Minibinder mutations against Acinetobacter DOPA 4,5-dioxygenase

A leucine at the very end of the target chain is the most distinctive residue of this site, offering both a greasy side chain and exposed backbone atoms. The target is DOPA 4,5-dioxygenase from Acinetobacter, possibly just one domain of it, and the minibinder has 78 residues. All structures and binding effects here come from computation rather than measurement.

Target sequence: MNSRCQSMQYHAHIFFDLEDEQEIICLREHLLHIFPKRIFVGRLLNRAVGPLPKPMFQLEYENVDADYVHQMLSQECLGFSVLIHPILDHEIEAHTTYATWLGVPLELYLDKL

Starting binder: QLPLLSYKELKAQLEKLEKLVKRIKNPEVKAEYERKLRAAGYALALAEDQGSEMGHFRANATIFRTIREAKEAIAAGQ

Here is the predicted structure of the unmutated complex.
């Protein structure tokens, strides 16, 4: 797939344990307030989905915002694992070769990809 | 222009894709399309659960493309 650097899109997944749900609700609300609307902040999922092994919510953003988003996540998400990856047709490569982790990396269910 | 199907309609398209993948005889090609089917299912589920409009558009395009490619593989005797 042709992925131009200018048009590259990203997911960032902020993982949490259910016992930290109130802290994560507050974090998500904070990110909603500080990010411009073009940066999508998704809903909390309280379960695993596909390769994602824990509850999380996600961001979606364009490459032009990537440095800003990644800097803010490194500051605001201390204590949480964050998976950052480009959106590519080859999902395994997106989640491994091209992925970046903040905090403790998690083992993904790659067989679900 | 590519139509945008609802989530329910796209889930039905994934069932169609699953049936197509079962018709692929070449085991390496079949495994590739089984992976594509899983990836498309994940992308659709994630977009719906997160409420992502862009995810919906991307999953729609991927599902249509993957179905077309699977049909081409079957027609090519794969």
């Amino acid at each position: 797939m042709n992925s131009r650097c200018q048009s590259m899109q990203y997911h960032a997944h902020i993982f949490f344990d259910l016992e930290d749900e109130q802290e994560i609700i507050c974090l998500r609300e904070h990110l909603l307030h500080i990010f411009p609307k073009r940066i999508f902040v998704g809903r909390l999922l309280n379960r695993a989905v596909g390769p994602l092994p824990k509850p999380m919510f996600q961001l979606e953003y364009e490459n032009v915002d990537a440095d800003y988003v990644h800097q803010m996540l490194s500051q605001e998400c201390l204590g949480f694992s964050v998976l950052i990856h480009p959106i590519l047709d080859h999902e395994i490569e997106a989640h491994t070769t091209y992925a970046t982790w903040l905090g403790v990396p998690l083992e993904l269910y790659l067989d679900k990809l | 222009q590519l139509p945008l199907l609802s989530y329910k309609e796209l889930k039905a398209q994934l069932e169609k894709l699953e049936k197509l993948v079962k018709r692929i005889k070449n085991p390496e090609v079949k495994a590739e399309y089984e992976r594509k089917l899983r990836a498309a299912g994940y992308a659709l589920a994630l977009a719906e659960d997160q409420g992502s409009e862009m995810g919906h558009f991307r999953a729609n395009a991927t599902i249509f493309r993957t179905i077309r490619e699977a049909k081409e593989a079957i027609a090519a005797g794969q």

That leucine is target L113. The binder's second helix runs from there, past a target loop carrying V49, G50, P51 and L52, to the backbone of target R43. Its third helix faces the target's strand residues Q9 and E60 and loop residues I87 and D89. Each trial mutates the incumbent, meaning the best design so far, and is compared with it.

1. A39R with R58N ranks far worse. Binder A39, in helix 2, only grazes target E91, whereas R58, in helix 3, hydrogen-bonds to target Q9, forms a salt bridge with E60 and rests on I87. The variant cannot be placed reliably. A short, neutral asparagine probably cannot cover for that arginine, but the added bulk at 39 could also hurt.

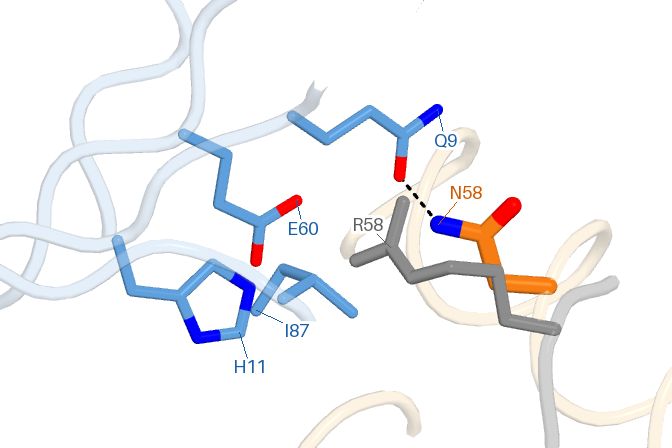
Binder R58N near target Q9, H11, E60 and I87, with the old side chain gray, the new one orange and target residues blue. Each close-up shows one of several predicted models, with close polar atoms joined by dashes; the text goes by what most predictions agree on, which may be fewer bonds.

2. M54I with R58K gives much weaker predicted binding. Binder position 54, in helix 3, is marginal with either residue. K58 still reaches target Q9 but loses E60 and I87, and binder R65 loses its salt bridge with target D89. Positive charge alone seems insufficient, perhaps because arginine's broad guanidinium can serve several partners, though M54I is not ruled out.

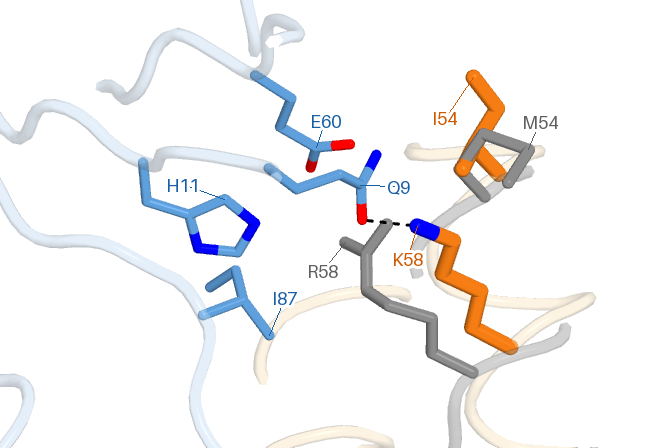
Binder R58K and M54I near target Q9, H11, E60 and I87.

3. A39S with L46R is strongly disfavored by the calculation. Binder L46, in helix 2, lies against target Q58, and the variant has no trustworthy pose. Putting a long, charged side chain into a packed position looks costlier than the small change at 39, but the two are not separated.

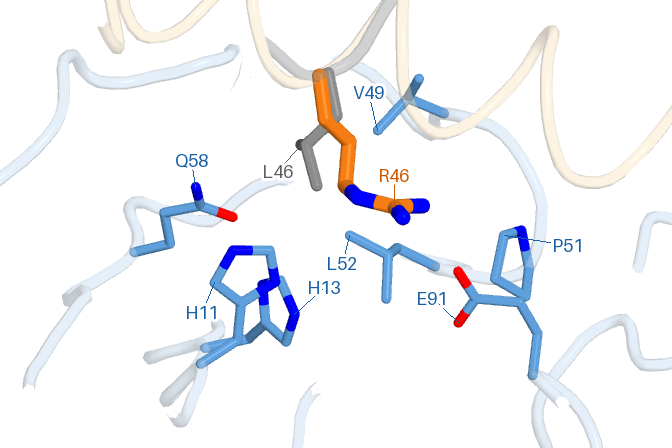
Binder L46R, overlaid on the earlier design's pose, near target H11, H13, L52 and Q58.

4. R38W makes a far poorer predicted binder. Binder R38, in helix 2, hydrogen-bonds to the backbone of target L113, and with tryptophan no dependable pose emerges. A rigid ring presumably cannot match arginine's flexible reach toward the end of the target chain.

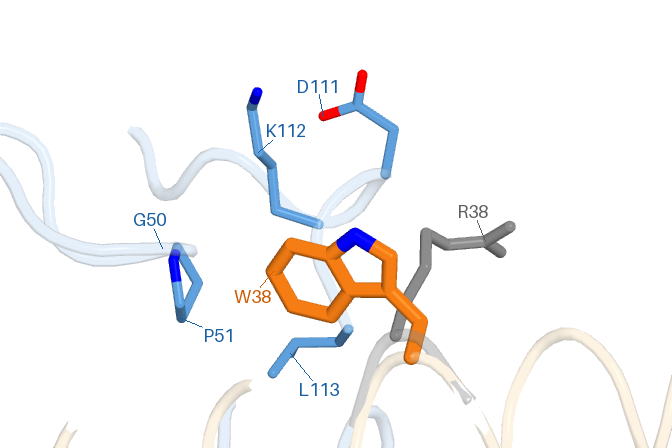
Binder R38W near target G50, P51, K112 and L113.

5. Q50T ranks better and becomes the incumbent. At the end of helix 2, binder Q50 lies against target F40, G42 and Q58 and hydrogen-bonds to the backbones of R43 and Q58. T50 instead pairs its own backbone with that of target R43 and nestles against L45 and Q58. The shorter side chain may let the two main chains meet more snugly.

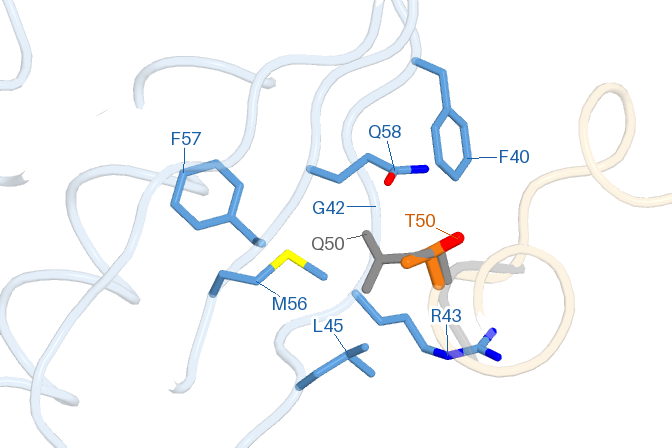
Binder Q50T among target F40, G42, R43, L45 and Q58.

6. With R38Y, the modelled interaction gets much weaker. In the incumbent, binder R38 lies along target K112 and L113 while keeping its hydrogen bond to the L113 backbone. The tyrosine variant has no reliable placement, suggesting that even a ring with a hydroxyl is a poor substitute.

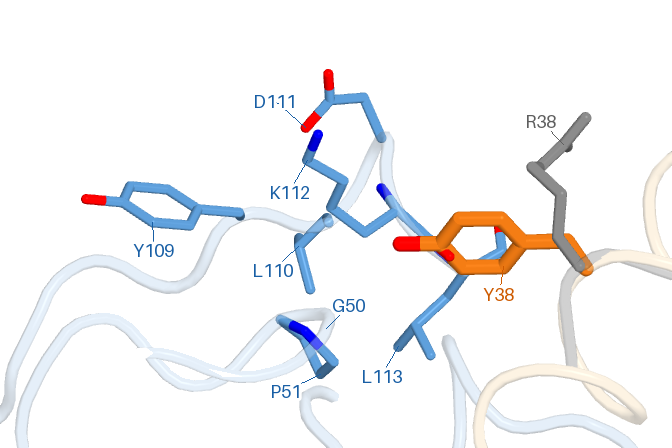
Binder R38Y, overlaid on the earlier design's pose, near target D111, K112 and L113.

7. D49L with M54R is favored by the calculation, and both are carried forward. Binder L49, in helix 2, gives up aspartate's salt bridge with target R47, keeps the backbone hydrogen bond to R43 and the contact with L45, and adds V49. Binder R54 forms a salt bridge with target E62, where methionine did little. Nonpolar packing at one spot and charge pairing at the other are both plausible gains, and their shares are unknown.

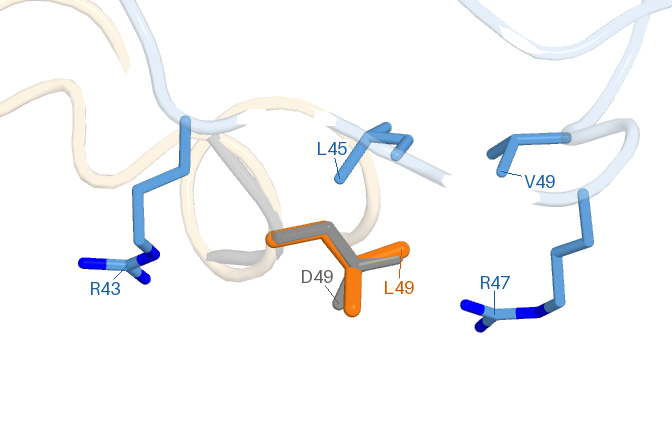
Binder D49L beside target R43, L45, R47 and V49.

8. A39V ranks about the same and is not kept. Binder A39 now rests on target E91, and valine reaches L113 as well. However, binder R35 loses contact with target H90, binder R38 stops packing against target L113, and binder T50 loses a hydrogen bond to target Q58. The gain and losses may cancel.

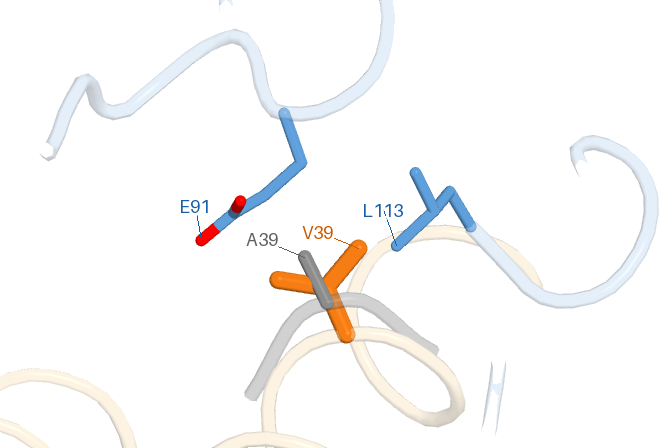
Binder A39V beside target E91 and L113.

9. L2N leaves predicted binding essentially unchanged, so the incumbent stays. Neither residue, in the binder's opening loop, makes lasting contact with the target. The hydrogen bond from binder T50 to target Q58 disappears here too, which suggests it matters little.

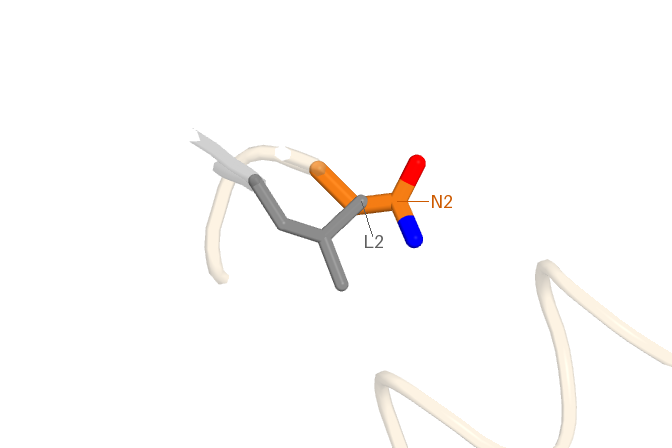
Binder L2N, with no target residue close enough to draw.

10. E48Q is neither favored nor disfavored by the calculation, and is dropped. This helix 2 position of the binder hydrogen-bonds to target R43 through its backbone, which glutamine does equally well. The side-chain charge appears dispensable.

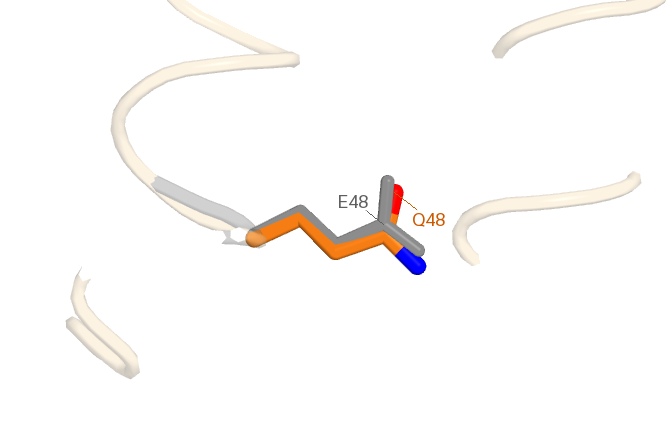
Binder E48Q, with no target residue near enough to show.

11. A39V with A45E ranks level with the incumbent, which stays. Binder V39 again adds target L113, with the same losses as in trial 8. In helix 2, binder E45 forms a salt bridge with target R47 and touches V49, where alanine had no lasting contact. The new pairing looks sensible yet brings no clear benefit.

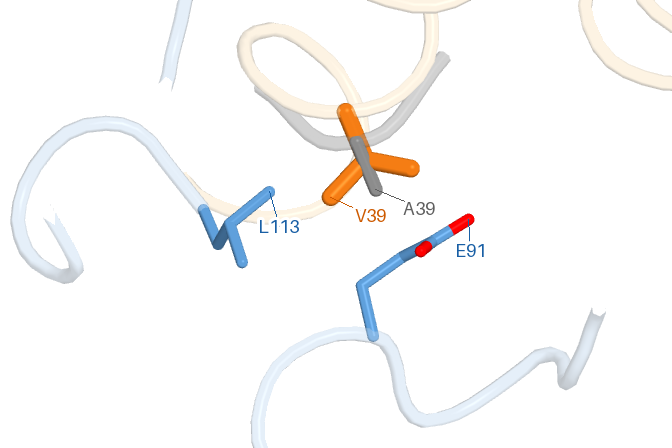
Binder A39V next to target E91 and L113.

12. R35K, Y42F, E48A and R58N together make predicted binding far weaker. Binder F42 keeps tyrosine's contacts with target V49, G50, P51, L52 and L113, and binder A48 keeps the backbone bond to target R43. Binder K35, in helix 2, leaves target H90 and only brushes L113. Binder N58 loses target E60 and I87 and hardly reaches Q9. That makes R58N the leading suspect, in line with trials 1 and 2, though it is not isolated.

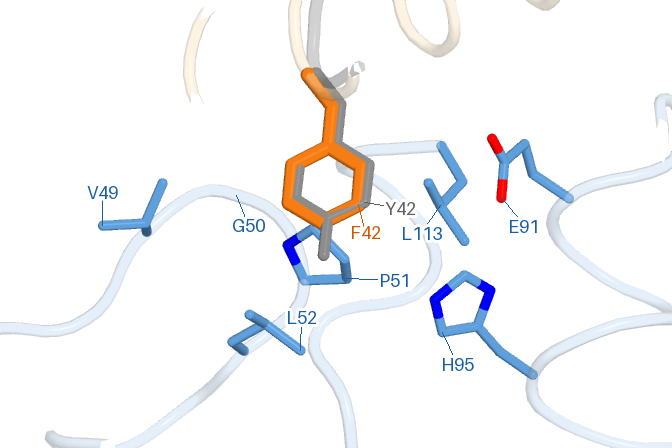
Binder Y42F among target V49, G50, P51, L52 and L113.

13. E28K makes no real difference to the ranking and is not kept. This helix 2 position of the binder has no persistent target contact before or after, which probably explains why reversing its charge is tolerated.

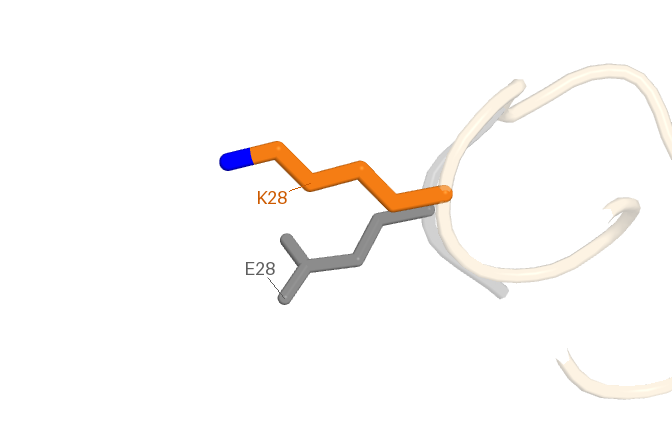
Binder E28K, with no target residue within drawing range.

14. With R35Q, A39V, A45E and F57R, the modelled interaction gets stronger, and all four enter the incumbent. Binder Q35 trades target H90 for L113, while binder V39 and E45 repeat their trial 11 contacts. Binder position 57, in helix 3, has no stable target contact with either residue, but its neighbor R58 gains a hydrogen bond to target H11. The bond from binder T50 to target Q58 is lost again. Since A39V with A45E was neutral, the gain apparently needs R35Q, F57R or both, possibly working with that pair.

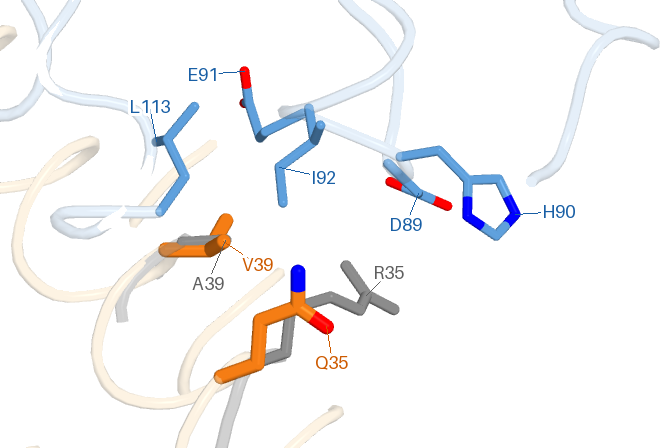
Binder R35Q and A39V near target H90, E91 and L113.

15. Y42R is a much poorer predicted binder. Binder Y42, in helix 2, spreads its ring across target V49, G50, P51, L52 and L113, and the arginine variant cannot be positioned with confidence. A flexible, charged side chain is probably ill suited to this largely nonpolar patch.

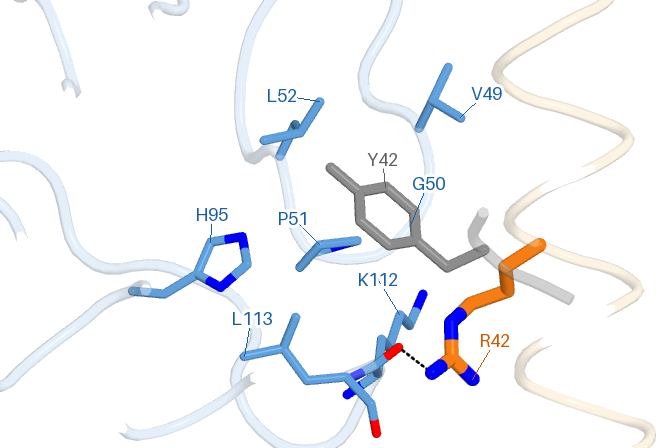
Binder Y42R among target V49, G50, P51, L52 and L113.

16. R38W, now on the current incumbent, ranks far worse. This time there is a pose, with binder W38 against target G50, P51, K112 and L113, but the hydrogen bond to the L113 backbone is gone. Binder V39 and Y42 also lose target L113, and binder L49 loses target V49. The ring seems to win its contacts at its neighbors' expense.

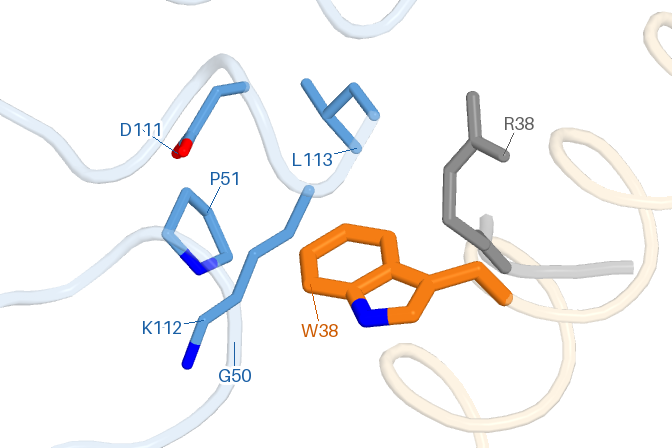
Binder R38W beside target G50, P51, K112 and L113.

17. The combination of Q35H, E45Q, L46Y and R54L is heavily disfavored by the calculation. Binder Y46 hydrogen-bonds to target H13 and Q58 and packs widely, binder H35 bonds to the backbone of target L113, and binder R58 gains a salt bridge with target E91. However, binder Q45 and L54 give up the salt bridges with target R47 and E62, and binder R38 loses target K112 and L113 entirely. The larger tyrosine may shift the helix, but no single mutation can be blamed.

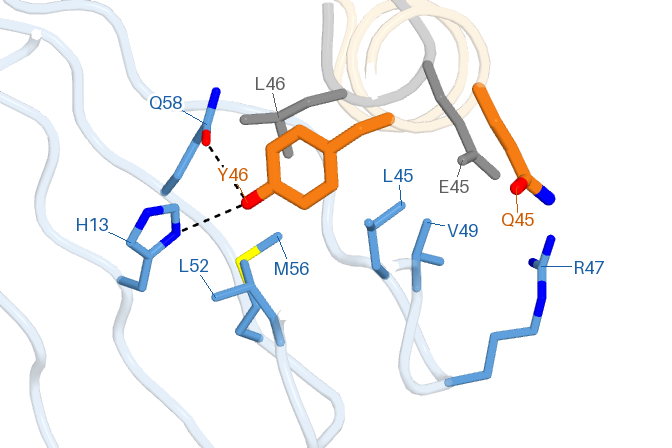
Binder L46Y and E45Q near target H13, L45, R47, V49 and Q58.

18. E45D, S52E, R54I and R58A give far weaker predicted binding, and no credible pose. In the incumbent, binder S52, in the loop between helices 2 and 3, touches target F40 and hydrogen-bonds to E60. Binder E45, R54 and R58 form salt bridges with target R47, E60 or E62. Removing both arginines while adding a glutamate beside target E60 and E62 plausibly turns attraction into repulsion, and the shorter D45 may also fall short of its partner.

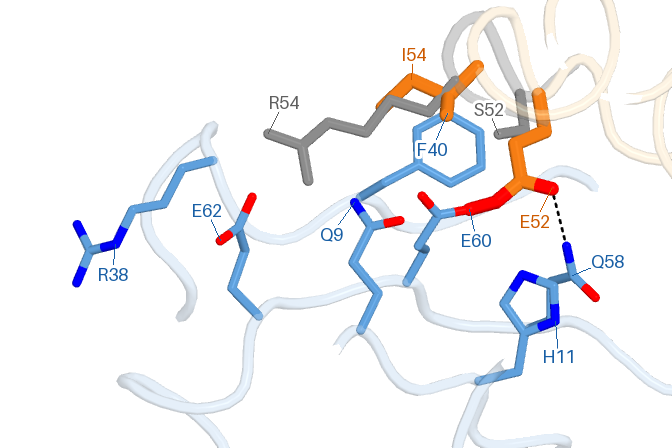
Binder S52E and R54I near target Q9, F40, E60 and E62.

19. V39H with Y42S ranks much worse. Binder H39 keeps valine's contacts with target E91 and L113, but binder S42 only skims target G50, P51 and K112. Binder Q35 gains backbone partners at target D111 and L113, while binder R38 loses target K112 and L113. Losing the ring is the likelier cause, given trial 15, although histidine could contribute.

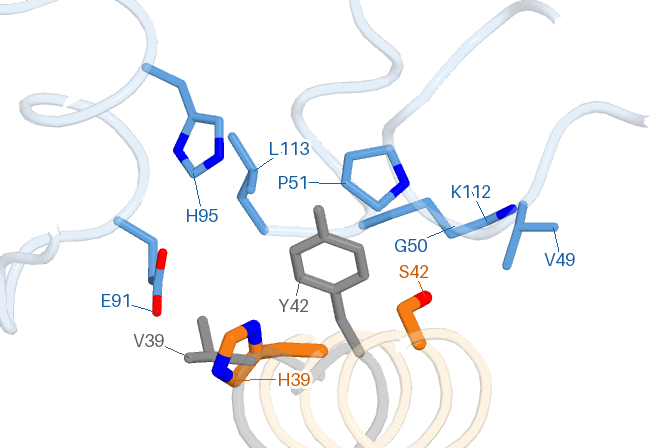
Binder Y42S and V39H near target V49, G50, P51, E91 and L113.

The best design overall is the one from trial 14, carrying R35Q, A39V, A45E, D49L, Q50T, M54R and F57R. It ranks far better than the start, and its interface is predicted with confidence.

Final binder: QLPLLSYKELKAQLEKLEKLVKRIKNPEVKAEYEQKLRVAGYALELAELTGSERGHRRANATIFRTIREAKEAIAAGQ

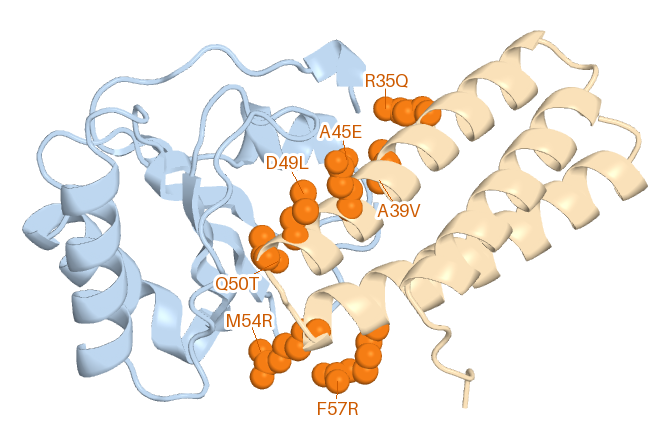
The final complex, with the target pale blue, the binder pale orange and side chains that differ from the start as orange spheres.

Around target L113, the predictions favor arginine at binder 38 to reach the backbone, and an aromatic ring at binder 42 to cover the loop from target V49 to L52. Binder Q35 and V39 fill in around that leucine, though neither shows a benefit on its own. Near target R43, the calculations favor backbone hydrogen bonds from binder 48 to 50, with a compact threonine at 50 and leucines at 46 and 49. Binder E45 pairs with target R47, but appears optional.

For the target's acidic residues, the predictions favor arginines: binder R58 at target E60, also reaching Q9 and H11, binder R54 at target E62, and binder R65 at target D89. They argue against rings at binder 38 and arginine at 42. From combined mutations only, they also caution against serine at 42, larger residues at 46, an acid at 52 and any replacement of R58.